# Fitting a minibinder to a Shewanella DUF4476 protein

The surface this binder covers is built mostly from helices, with a few loop residues between them. Leucine, valine and aromatic side chains make much of it hydrophobic, while lysines, glutamates and serines add polar patches. It belongs to a DUF4476 domain-containing protein from Shewanella, and the 88-residue minibinder meets it mainly through its second and third helices.

Target sequence: MRKLIFLLLIISQSTYAVDSEQAKQAAKNIFEKSSSAYTKESLTKVFTSGGYSEQESSEYATKLLKLFNSDEFIGKIQGIYIKHFTAEELVQISEILDHPAYAKFLRLRPIIQQEMSAEINKITTSIK

Starting binder: SSEERRARLAALRRAKKALEALKKRVKNMSPSERPRALAVIFIILFFLIDFVEERQEGGGFSDEVEEIMKEVFRELREFIDEVFERPP

Backbone model:
């Protein structure tokens, strides 16, 4: 909460040219974090599941990842994000995705869910 | 849910048809059309990653779903080979 307020104050004092470049970089970061499932390993598995050889699958995965990280493709993705979000919103989302507390939350999420499930099971059993 | 799976399958079928249409224009594809083709491939891969993980966890799909996935992999391979050239 306080960090978002501080960020808003900084942005309100910036020039639009600086904010525009920050928005593009934020959109790129959001896309990269949102597409974290697109890895060499996951794409190779997709293609081997489709009946491709391991070598062919690895080569396709490498080529596609290079293309998805190209300026040509990223530019189109950035344009989509900027169409739907303000520069301020993009920077805020990007900072949330980069925040160490959020990274910790994502890392611990399966463990917390497991502990919550165990507590629910205790409550369900004790009711009967 | 089966309803959610049917919606994802319908989206995958639409993406496949978009890829087929782009493939027909591949020899005349302008530089501005390549990001669009990549976006279609990206969307197809989004669904394929999800389906492949579900298959590994759930042990398989109906024959209908498996056939659609085979068709998608074939079109994807042909498109990549024609548009983006296979690495040596």
């Amino acid at each position: 909460m306080r960090k978002l307020i501080f960020l808003l104050l900084i942005i309100s004092q910036s020039t639009y040219a600086v904010d525009s470049e920050q928005a593009k970089q934020a959109a790129k970061n959001i896309f990269e974090k949102s597409s974290s499932a697109y890895t060499k390993e996951s794409l190779t598995k997709v293609f081997t599941s489709g009946g491709y050889s391991e070598q062919e699958s690895s080569e396709y995965a490498t080529k596609l990842l290079k293309l998805f990280n190209s300026d040509e493709f990223i530019g189109k993705i950035q344009g989509i994000y900027i169409k739907h979000f303000t520069a301020e919103e993009l920077v805020q989302i990007s900072e949330i995705l980069d925040h160490p507390a959020y990274a910790k939350f994502l890392r611990l999420r399966p463990i917390i869910q497991q502990e919550m499930s165990a507590e629910i099971n205790k409550i369900t059993t004790s009711i009967k | 849910s089966s309803e959610e799976r049917r919606a994802r399958l319908a989206a995958l079928r639409r993406a496949k048809k978009a890829l087929e249409a782009l493939k027909k224009r591949v020899k005349n594809m302008s530089p501005s059309e390549r990001p669009r083709a990549l976006a279609v491939i990206f969307i197809i891969l989004f669904f394929l990653i999800d389906f492949v993980e579900e298959r590994q966890e759930g042990g398989g799909f109906s024959d209908e779903v498996e056939e659609i996935m085979k068709e998608v992999f074939r079109e994807l391979r042909e498109f990549i080979d024609e548009v983006f050239e296979r690495p040596p």

All structures and binding effects here are computed, not measured, so they may be mistaken. Each variant makes one substitution in the best design so far and is compared with that design.

## 1. p.Leu38Arg

With p.Leu38Arg, the binder is predicted to bind much more weakly. Leu38, in its second helix, rests against the target's Leu67 and Phe73. Arginine brings a charge to this oily patch, where shedding water would probably be costly. The variant has no reliable modelled position on the target, so its contacts are unknown.

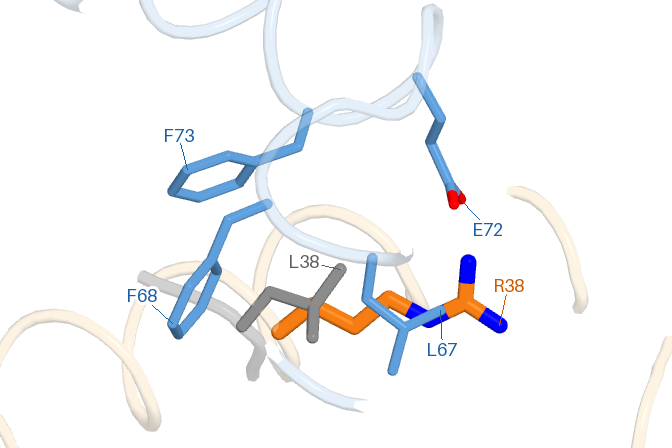
Binder p.Leu38Arg, overlaid on the earlier design's pose near target Leu67, Phe68, Glu72 and Phe73, with the old side chain gray, the new one orange and target residues blue. The close-ups each come from a single predicted structure, whose polar contacts are dashed; the text counts only contacts that most of the models share.

## 2. p.Phe42Leu

The predicted effect of p.Phe42Leu is strongly negative. In the second helix, the binder's Phe42 nestles among target Phe31, Ser35, Tyr38, Phe68 and Phe73, and makes a backbone hydrogen bond to Tyr38. With leucine, the complex cannot be modelled with confidence. Leucine is still hydrophobic, which suggests that this aromatic pocket also needs the size or flat shape of a ring.

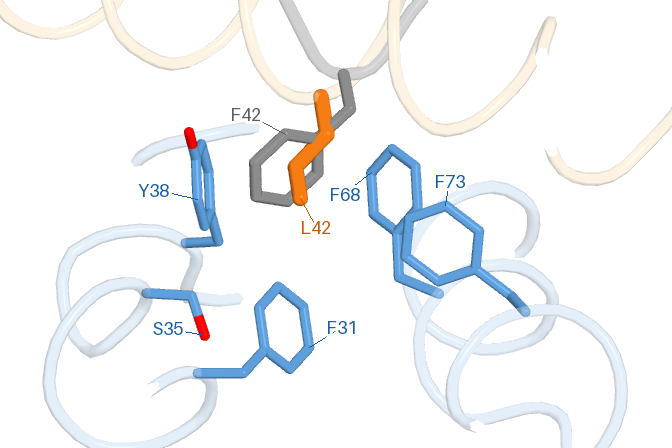
Binder p.Phe42Leu with target Phe31, Ser35, Tyr38, Phe68 and Phe73.

## 3. p.Ala39Gly

Predicted affinity stays about the same with p.Ala39Gly. Alanine at this second-helix position only grazes the target's Phe73, as does glycine, so the methyl group seems to add little. Elsewhere, binder Leu45 gains contact with target Leu64 and binder Arg77 loses its salt bridge to target Glu56, among other shifts with no clear net effect. The starting design stays in place.

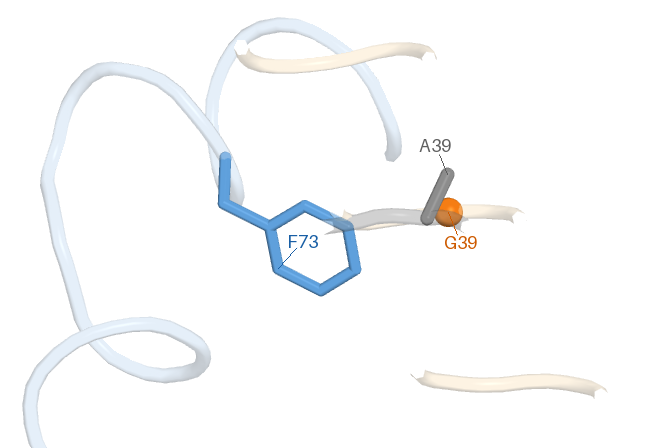
Binder p.Ala39Gly beside target Phe73.

## 4. p.Phe46Ile

The variant carrying p.Phe46Ile scores about level with the starting design. Phe46, in the binder's second helix, has a backbone hydrogen bond to the target's Tyr38. Isoleucine loses that bond but leans against the tyrosine instead, and neighboring contacts come and go. The gains and losses may simply cancel. The ring appears dispensable here, though the substitution is not kept.

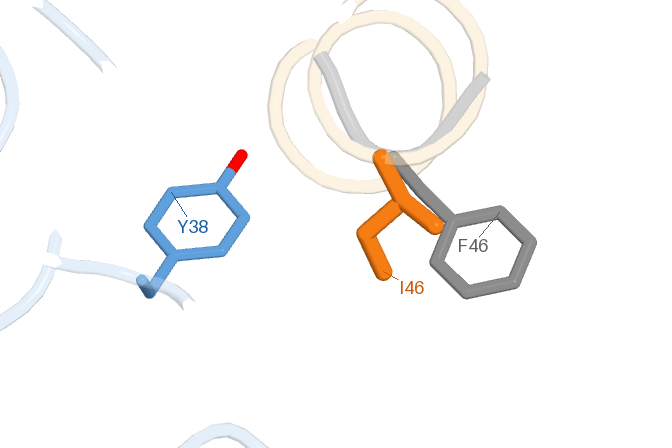
Binder p.Phe46Ile beside target Tyr38.

## 5. p.Leu76Asn

In the third helix, p.Leu76Asn is predicted to impair binding severely. The binder's Leu76 lies against the target's Phe47, and the asparagine variant finds no dependable docking position. A polar amide is a poor replacement for leucine against a phenyl ring, and asparagine is also less comfortable in a helix. Either could contribute.

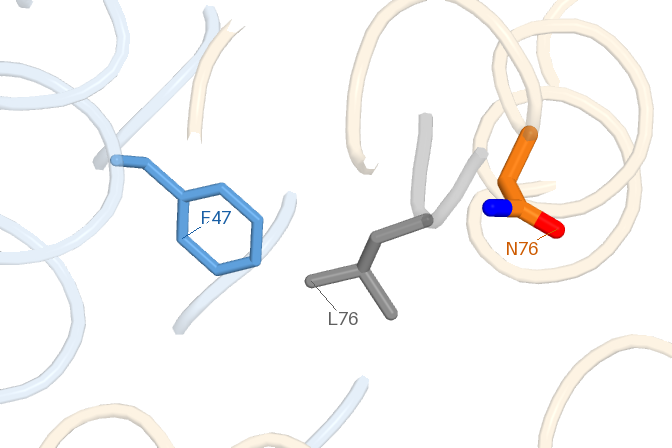
Binder p.Leu76Asn near target Phe47, with the variant overlaid on the earlier design's pose.

## 6. p.Pro88Lys

Predicted affinity decreases with p.Pro88Lys. This is the binder's last residue, in a loop, and neither proline nor lysine touches the target consistently. Farther away, binder Arg77 loses its backbone hydrogen bond to target Tyr52 and its salt bridge to Glu56. Those same losses accompany the neutral p.Ala39Gly, however, so the contacts leave this result unexplained.

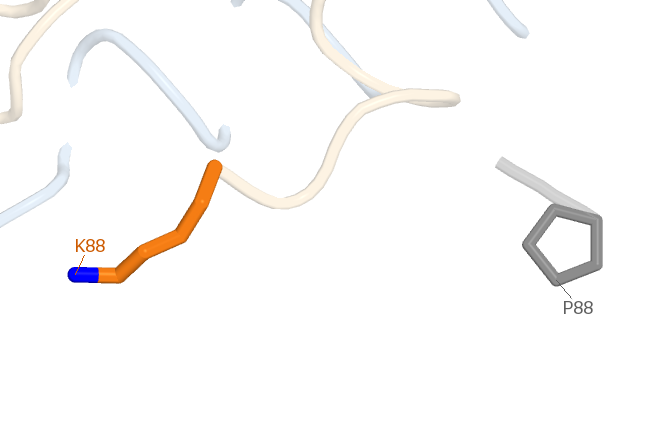
Binder p.Pro88Lys, with the old binder overlaid on the new pose and no target residue near enough to draw.

## 7. p.Ile49Lys

The p.Ile49Lys variant is predicted to bind more weakly. From the second helix, the binder's Ile49 touches target Tyr38, Leu43 and Val46. Lysine still reaches Tyr38 and Val46 but trades Leu43 for Ala37, while binder Leu48 and Val52 both lose touch with Val46. A flexible, charged side chain probably fills this hydrophobic spot less well than compact isoleucine. The starting design remains the best design so far.

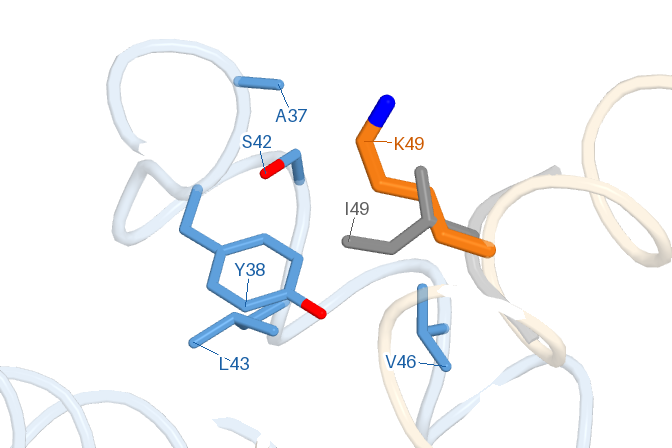
Binder p.Ile49Lys with target Ala37, Tyr38, Ser42, Leu43 and Val46.

## 8. p.Phe46Gln

The substitution p.Phe46Gln is predicted to improve binding. Like phenylalanine, glutamine makes a backbone hydrogen bond to the target's Tyr38, and it also lies against that residue. Binder Leu45 now touches Tyr38 too, and binder Ile41 reaches target Phe68, although some contacts fade, including the hydrogen bond from binder Arg77 to target Tyr52.

Isoleucine at position 46 gains the packing but gives up the hydrogen bond, so having both may be glutamine's advantage. This variant becomes the best design so far, and Gln46 is carried forward.

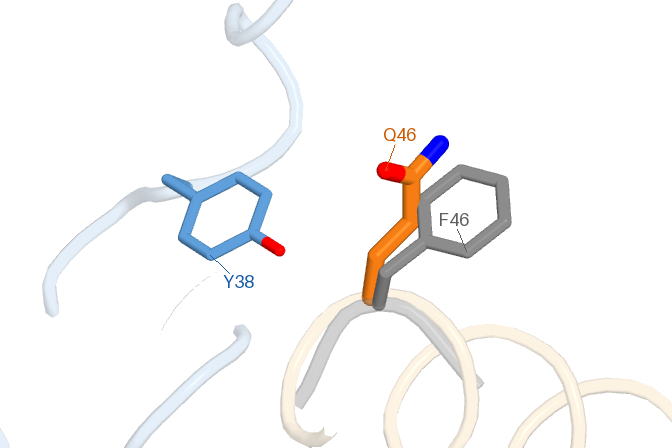
Binder p.Phe46Gln beside target Tyr38.

## 9. p.Pro88Leu

With p.Pro88Leu, the design scores below the best design so far. Now that Gln46 is present, the binder's terminal proline rests on the target's Glu72, whereas leucine makes no lasting contact. That loss may matter, but lysine also lowers predicted affinity when there is no contact to lose. One explanation that fits both is that proline's rigid ring usefully restrains the end of the chain.

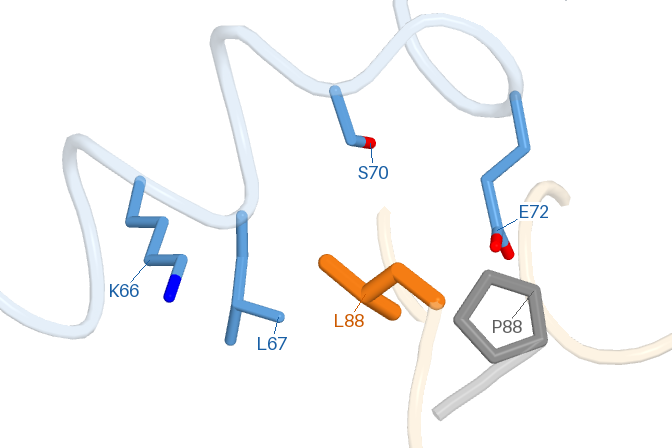
Binder p.Pro88Leu near target Lys66, Leu67, Ser70 and Glu72.

## 10. p.Val52Gln

For p.Val52Gln, the predicted effect is negative. Valine and glutamine both touch the target's Ser49 from the binder's second helix. The differences lie elsewhere: binder Leu48 loses target Val46, and binder Pro88 loses target Glu72. The longer, polar side chain may disturb the packing around it, though the contacts give no firm explanation.

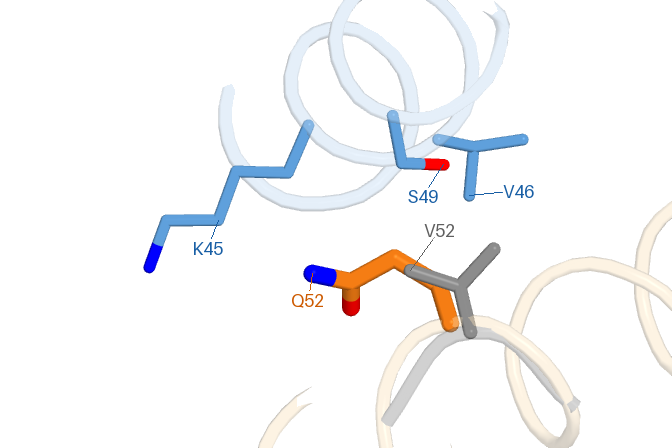
Binder p.Val52Gln with target Lys45, Val46 and Ser49.

## 11. p.Arg77Ala

Predicted binding is essentially unchanged by p.Arg77Ala. In the best design so far, this third-helix arginine lies against target Tyr52 and Tyr60, and alanine still touches both. Binder Leu48 and Phe73 lose their contacts with target Val46 and Tyr52, respectively, at no evident cost. The long, charged side chain seems to contribute little, but with nothing gained, arginine stays.

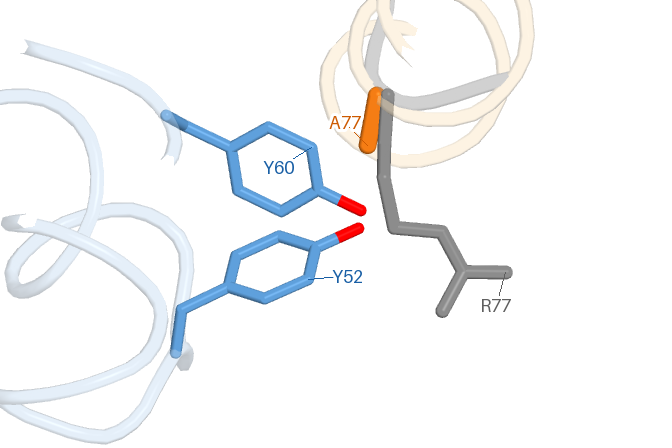
Binder p.Arg77Ala with target Tyr52 and Tyr60.

## 12. p.Leu45Arg

Predicted affinity falls sharply with p.Leu45Arg. Leu45 projects from the binder's second helix toward target Tyr38, Leu64 and Phe68, and the arginine variant cannot be placed reliably on the target. The likely problem is a bulky, charged group entering a hydrophobic site that offers no acidic partner.

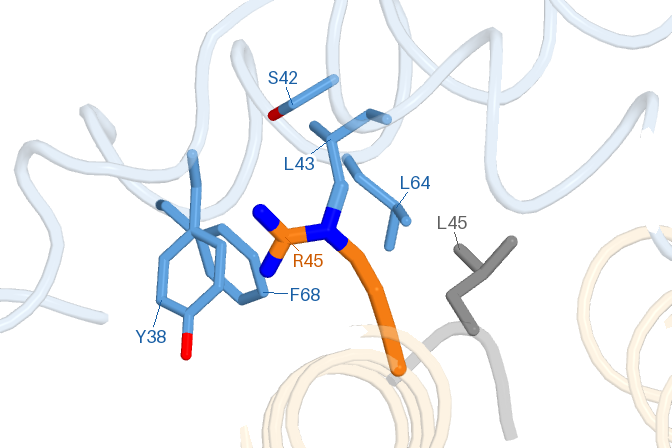
Binder p.Leu45Arg with target Tyr38, Ser42, Leu43, Leu64 and Phe68.

## 13. p.Gln56Phe

The p.Gln56Phe variant scores far below the best design so far. Gln56, late in the binder's second helix, both touches the target's Lys45 and forms a hydrogen bond with it. Phenylalanine preserves the touch, but its ring cannot replace the amide as a hydrogen-bond partner. That loss plausibly outweighs the contacts gained elsewhere, between binder Pro35 and target Glu72 and between binder Val52 and target Val46.

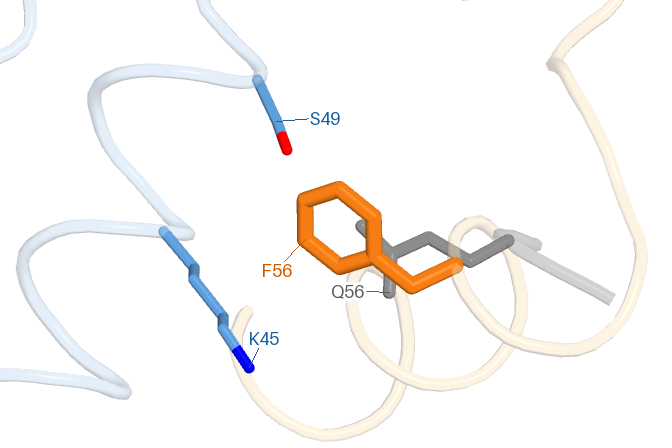
Binder p.Gln56Phe with target Lys45 and Ser49.

## 14. p.Leu38Arg

Made this time alongside Gln46, p.Leu38Arg is predicted to impair binding greatly. Here the binder's Leu38 touches target Glu72 as well as Leu67 and Phe73. A nearby glutamate could in principle pair with arginine, yet once again no trustworthy complex emerges. Both results suggest that hydrophobic packing is what counts at this position.

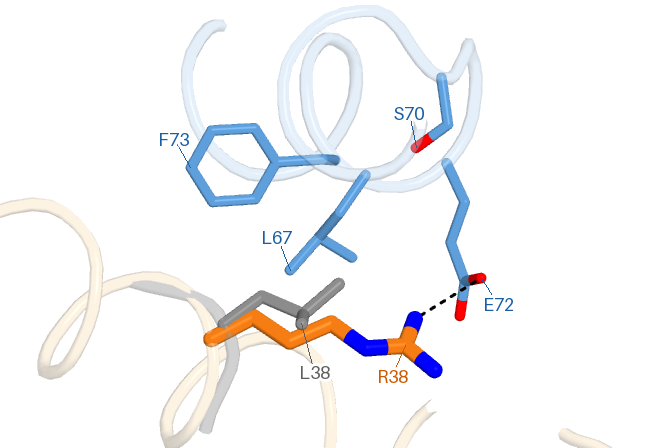
Binder p.Leu38Arg with target Leu67, Ser70, Glu72 and Phe73.

## 15. p.Asp81Ser

With p.Asp81Ser comes a large decrease in predicted affinity. Asp81, in the binder's third helix, sits against the target's Tyr60, forms a hydrogen bond with it and makes a salt bridge to Lys63. Serine, shorter and uncharged, only brushes Tyr60. Some hydrophobic contacts disappear too, including that of binder Ile41 with target Phe68. Polarity alone seems insufficient, and the site probably needs the carboxylate's reach and charge.

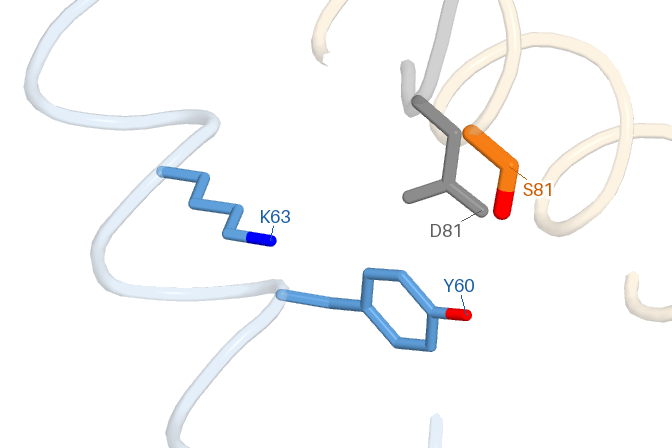
Binder p.Asp81Ser with target Tyr60 and Lys63.

## 16. p.Pro35Glu

The binder is predicted to bind far more weakly with p.Pro35Glu. Its Pro35, near the start of the second helix, touches the target's Lys76. Glutamate might seem a natural partner for lysine, but the variant's position on the target becomes uncertain. Repulsion from the target's nearby Glu72 is one possible cause, and losing proline's constraint on the backbone is another.

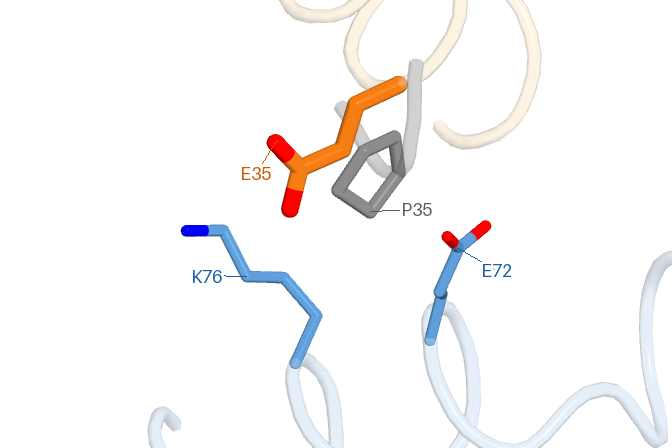
Binder p.Pro35Glu with target Glu72 and Lys76.

## 17. p.Phe73Leu

Predicted affinity increases with p.Phe73Leu. In the third helix, the binder's Phe73 contacts target Val46, Phe47, Gly50 and Tyr52, and leucine retains all of these except Gly50. Binder Ile49 gains contact with target Ser42 and binder Val52 with target Val46, while binder Leu45 loses target Tyr38. The smaller hydrophobic side chain may let its neighbors settle more comfortably on this patch. Leu73 is kept.

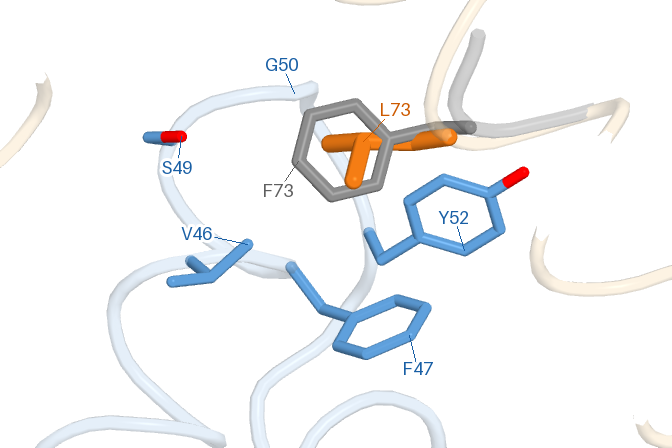
Binder p.Phe73Leu with target Val46, Phe47, Ser49, Gly50 and Tyr52.

## The final design

The best design overall combines p.Phe46Gln and p.Phe73Leu. It is predicted to bind much more tightly than the starting design, and its interface is modelled with confidence.

Final binder: SSEERRARLAALRRAKKALEALKKRVKNMSPSERPRALAVIFIILQFLIDFVEERQEGGGFSDEVEEIMKEVLRELREFIDEVFERPP

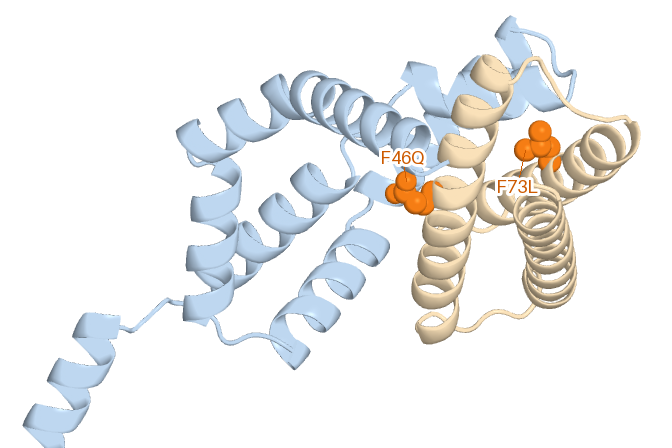
The final complex, with the target pale blue, the binder pale orange and the substituted side chains at positions 46 and 73 as orange spheres.

## What this target wants from a binder

The predictions favor a hydrophobic core supplied by two helices. Binder Phe42 fits the target's aromatic pocket, Leu38 covers Leu67 and Phe73, Leu45 meets Leu43, Leu64 and Phe68, Ile49 lies against Tyr38 and Leu43, and Leu76 covers Phe47. Size appears to matter locally: the aromatic ring is preferred at binder position 42, but leucine at 73.

Around that core, the predictions favor specific polar partners: binder Gln46 at target Tyr38, Gln56 at Lys45, and Asp81 at Tyr60 and Lys63. They also favor keeping the binder's Val52, Pro35 and Pro88, for less certain reasons, while positions 39 and 77 tolerate smaller residues.

The changes they disfavor are positive charges at binder positions 38, 45 and 49, a polar amide at 76, and the removal of the hydrogen-bonding groups at 56 and 81. An opposite charge nearby on the target is not reason enough to give up a leucine or proline that already fits.